# Fitting a Helical Minibinder to a Phage Tail Terminator-Like Protein

A face of β-strands, bordered by loops, forms the surface that a 75-residue minibinder covers on a phage tail terminator-like protein from Snodgrassella. Hydrophobic and polar side chains lie side by side on this face, and the binder's second helix rests across them, with the third helix alongside.

Target sequence: MLFNHISNALEQRLAALPNAPPVYYDNQVPEIPPKGAFFIAKNLPKPTIIDTLDATEIYSGIFSINVYTPAGTGRAMAENYADALHGFFFNKRFNGLLTSTVSCSQGMTTATHYMVNVSIRYQTITE

Starting binder sequence: SRAERMQARLDDLIARAKRVARTPNEIALGDIRALIAQNDLNQFAEDEGDEVLGQTVEEDLDAFERLVERVARLN

All structures and effects described here are computed from predicted complexes and their interfaces, and none is measured. Each mutant is compared with the reference, the best design so far, which at first is the starting binder. Substitutions are always in the binder.

## Helix 2 over the strands and their bordering loop

Once N42→M is made, the predicted interaction with the target is severely undermined. The binder's N42, on helix 2, only grazes target M108, yet with methionine in its place the binder has no reliable position on the target. So slight a contact does not explain so large a loss.

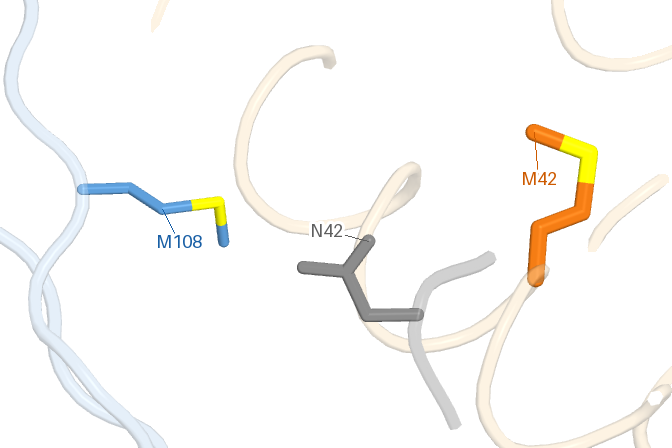
N42→M overlaid on the reference pose, with the old side chain in gray, the new one in orange and target M108 in blue. Each close-up shows one of several predicted models, with close polar atoms joined by dashes; the text follows the consensus of the predictions, so the two can differ.

Upon N39→Y, the complex is predicted to form far less readily. The binder's N39 hydrogen-bonds to target N66 and fits against target M108, M115 and N117. The mutant cannot be placed with confidence, and a likely reason is that the tyrosine ring is too large for this site and carries its polar group too far out to replace the amide.

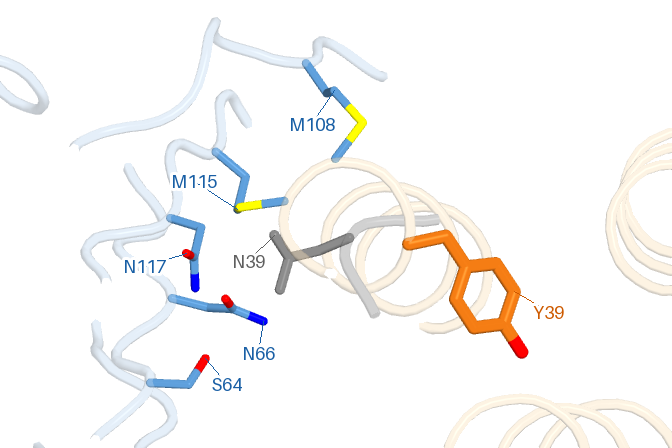
N39→Y overlaid on the reference pose, among target S64, N66, M108, M115 and N117.

Predicted binding, given L29→N, drops. The binder's L29, early in helix 2, rests on P33 in a target loop, whereas the mutant's placement is uncertain. A proline ring offers a nonpolar surface, which leucine presumably covers better than a shorter, polar amide does.

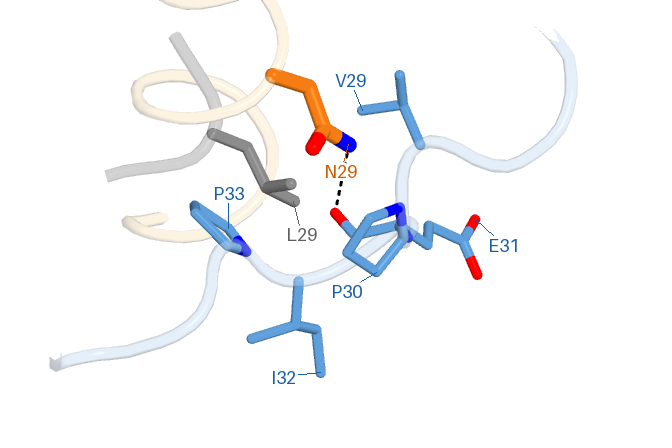
L29→N beside the target loop from V29 to P33.

The L29→I/I36→L/V52→I mutant is expected to bind much worse. In the reference, L29 meets target P33, I36 on helix 2 meets target I40, and V52 on helix 3 brushes target L44 and P45. All three stay hydrophobic, but no dependable binding arrangement emerges. Side-chain shape may therefore matter, although no single substitution can be blamed. The starting binder remains the reference.

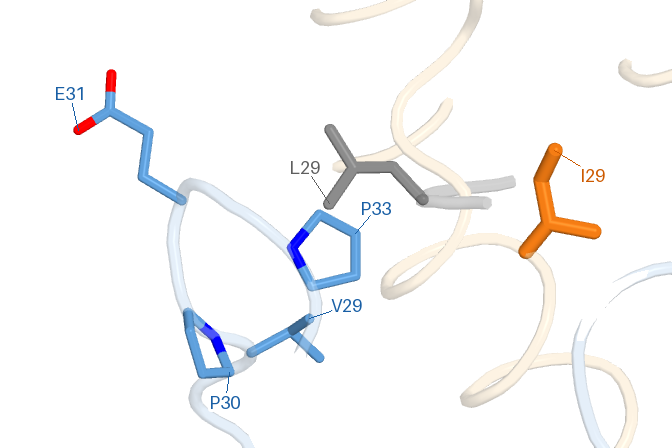
L29→I overlaid on the reference pose, near target V29, P30, E31 and P33.

## Helix 3 and the flanks of the interface

Once V52→A is made, the modelled interaction is greatly strengthened. Alanine gives up valine's marginal contact with target L44 and P45, while on helix 2 the binder's D31 gains a hydrogen bond to target T110. The gain may be indirect, through a small change in how the helices settle, or may reflect alanine's greater preference for helices. This mutant becomes the reference.

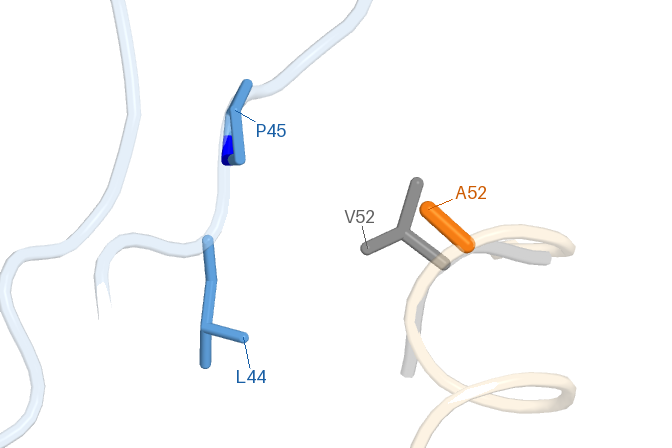
V52→A beside target L44 and P45.

Upon D60→M, the complex is expected to form much less readily. The binder's D60 reaches from helix 3 to make a salt bridge with target K42 and a hydrogen bond to target N27. Uncharged methionine cannot stand in for that carboxylate, which plausibly explains why the mutant finds no convincing fit.

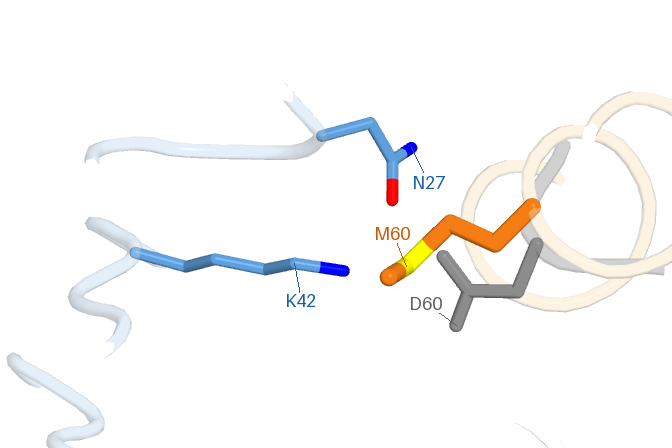
D60→M overlaid on the reference pose, with target N27 and K42.

Computed binding, given Q38→F, drops steeply. The binder's Q38, on helix 2, lies against target M108. Aromatic rings often pair well with methionine, but here the complex becomes poorly defined, perhaps because a rigid ring cannot adapt to the space as glutamine can.

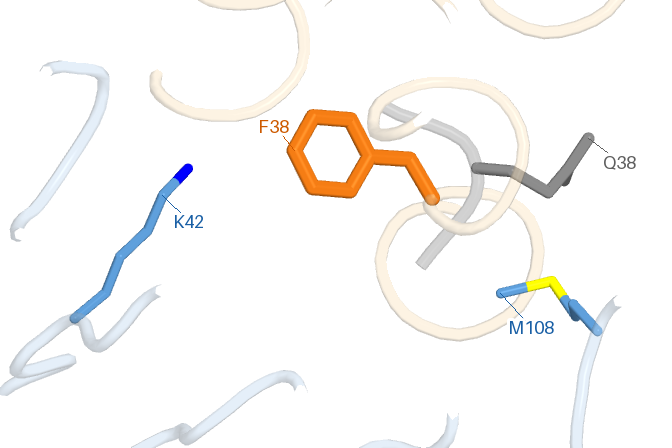
Q38→F overlaid on the reference pose, with target K42 and M108.

The V71→A mutant is predicted to bind far worse. The binder's V71, late in helix 3, has no lasting contact with the target, so contacts do not account for the mutant's uncertain placement. Valine may instead support the binder's own fold. The reference still carries only V52→A.

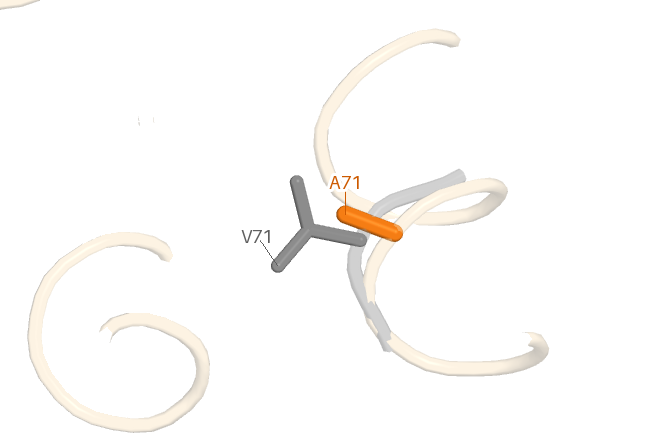
V71→A overlaid on the reference pose, with no target residue near enough to draw.

## The middle of the interface and its rim

Once I36→Q is made, the predicted interaction is strengthened. Isoleucine lies against target I40, whereas glutamine hydrogen-bonds to the backbone of target D26 and, through its own backbone, to target Y68. The binder's I32 also gains packing and a backbone hydrogen bond with target Y68, and its L35 picks up contact with target H113, although its A28 leaves target P33.

A polar side chain seems to suit this position because backbone groups and a tyrosine hydroxyl lie within reach. I36→Q joins V52→A in the reference.

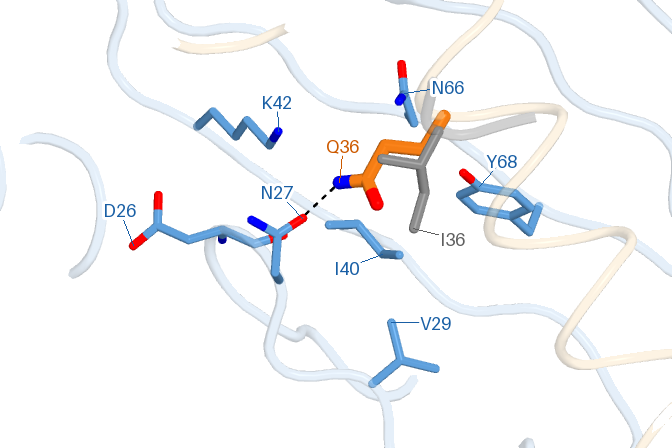
I36→Q among target residues including D26, I40 and Y68.

Upon R70→E, the complex is predicted to form about as readily as before. The binder's R70, on helix 3, makes a salt bridge with target E31, and glutamate keeps no regular contact. The bridge apparently contributes little, as is common for ion pairs exposed to water. The reference keeps arginine.

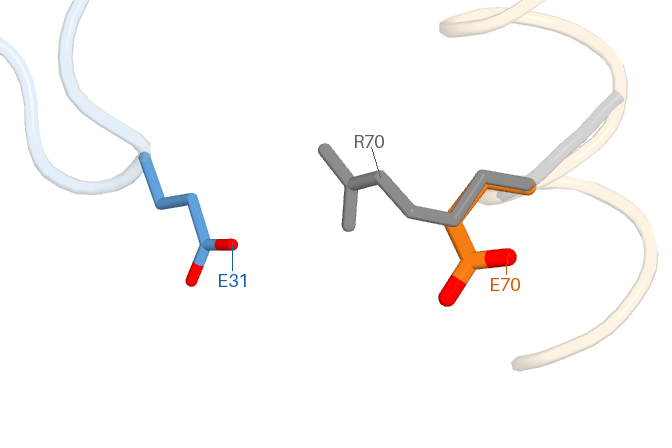
R70→E near target E31.

Modelled binding, given D31→H/L35→F/N42→R on helix 2, drops sharply. The binder's D31 hydrogen-bonds to target T110 and T112 and to the backbone of A111 and T112, but histidine holds only T110. Phenylalanine loses leucine's contacts with target T110 and H113 and reaches N66, V116 and N117, while arginine adds a hydrogen bond to target N117.

The binder's I32, Q36 and Q38 also lose contacts. The new interactions do not appear to repay a looser hold on the threonine loop, though the effects of the three substitutions cannot be separated.

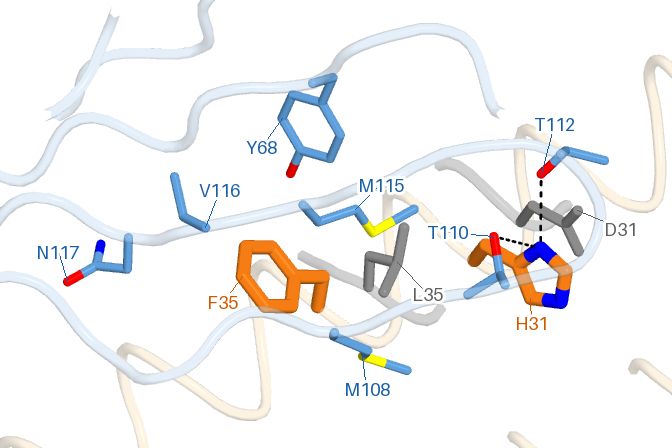
L35→F and D31→H with target residues including Y68, T110, T112, M115 and N117.

The A28→S mutant is expected to bind much worse. The binder's A28, early in helix 2, sets its methyl group against target T112, and with serine there the binder has no well-defined position. The added hydroxyl may crowd this contact or be buried without a partner. The reference remains V52→A/I36→Q.

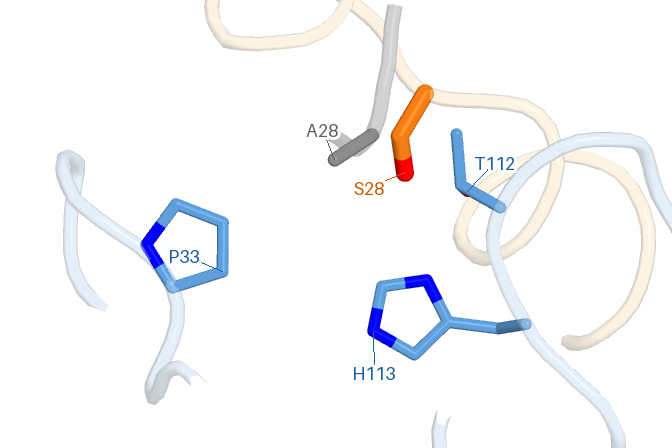
A28→S overlaid on the reference pose, with target P33, T112 and H113.

## Polar contacts around the site

Once R33→Y/A52→V/D60→E is made, the computed interaction is strengthened. On helix 2, tyrosine keeps arginine's packing against target V29 but not its hydrogen bond to the backbone of target N27. The restored valine rests on target L44. Glutamate keeps the salt bridge to target K42 and adds a hydrogen bond to target N27, which aspartate no longer makes in this reference.

Elsewhere, the binder's N25 gains a hydrogen bond to the backbone of target E31, its L29 loses contact with that residue, and its Q36 loses the bonds to target D26 and Y68. Glutamate's longer reach may help, but no substitution is tested alone, and valine's return shows only that alanine is not essential in this combination. All three are carried into the reference.

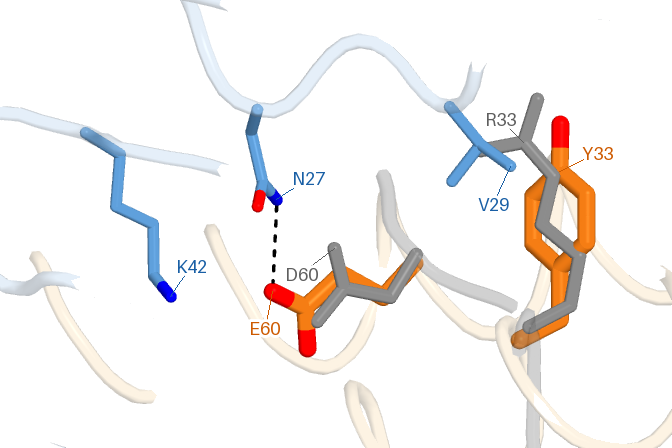
D60→E and R33→Y with target N27, V29 and K42.

Upon D31→P, the complex is predicted to form far less readily. Proline still touches target T110 but makes none of aspartate's hydrogen bonds to the threonine loop. The binder's N25, Q43 and E60 lose hydrogen bonds too, suggesting that the whole binder shifts, perhaps because proline also distorts helix 2.

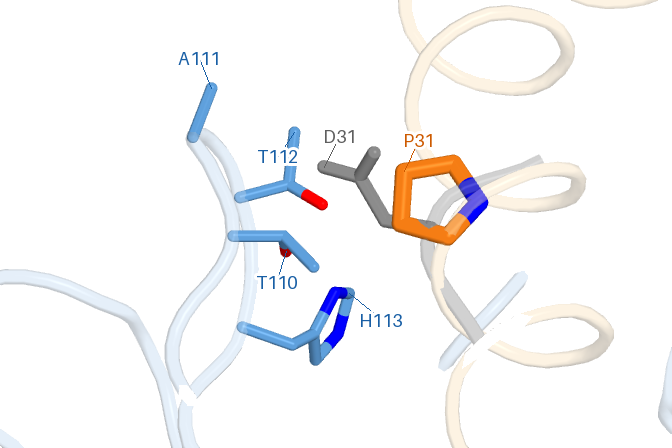
D31→P beside target T110, A111, T112 and H113.

Predicted binding, given L29→H/D31→Q/Y33→K, drops a long way. Histidine contacts target E31 instead of P33, and lysine trades packing on target V29 for a hydrogen bond to the backbone of target N27. Glutamine preserves most of aspartate's bonds but misses the backbone of target A111, and the binder's N25 and E60 lose hydrogen bonds. Reduced nonpolar packing and the missing carboxylate could both contribute.

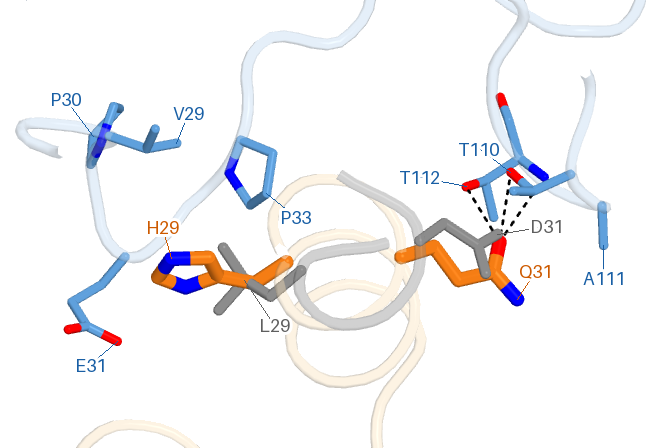
D31→Q and L29→H with target residues including E31, P33, T110, A111 and T112.

The Q43→H mutant is expected to bind about equally well. The binder's Q43, on helix 2, hydrogen-bonds to target N117, whereas histidine only skims target N117 and S119. That bond seems dispensable, and the reference stays as it is.

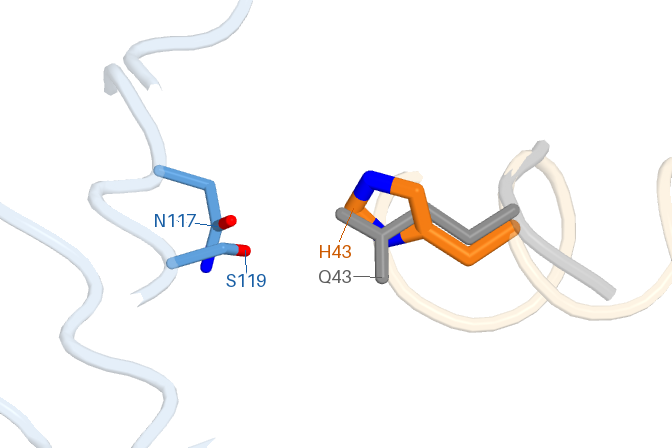
Q43→H near target N117 and S119.

## The interface as a whole

The best design overall differs from the start by R33→Y/I36→Q/D60→E, with position 52 back at valine. It is predicted to bind far better than the starting binder, and its interface is modelled with confidence.

Final binder sequence: SRAERMQARLDDLIARAKRVARTPNEIALGDIYALQAQNDLNQFAEDEGDEVLGQTVEEELDAFERLVERVARLN

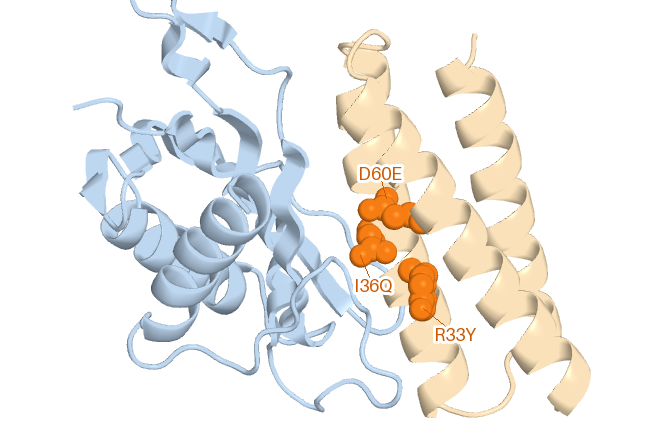
The final complex, with the target in pale blue, the binder in pale orange and the side chains that differ from the start as orange spheres.

The predictions favor a binder whose second helix carries most of the interface. Aspartate at 31 holds the target loop from T110 to T112, with a small alanine at 28 beside it. The aliphatic L29, I32 and L35 cover a surface that includes target P33, F38, Y68, M108 and M115. A compact asparagine suits position 39, and glutamine is preferred to isoleucine at 36. The binder's acidic D40 and E60 pair with target K42, while its Y33 and V52 rest on target V29 and L44, although the choices at 33, 52 and 60 are supported only as a set.

Binder positions 43 and 70 tolerate the substitutions tried. The predictions argue against aromatic bulk at 38 or 39, small polar replacements at 28 or 29, proline at 31, and methionine at 42 or 60. They also favor keeping the binder's V71, even though it makes no steady contact with the target.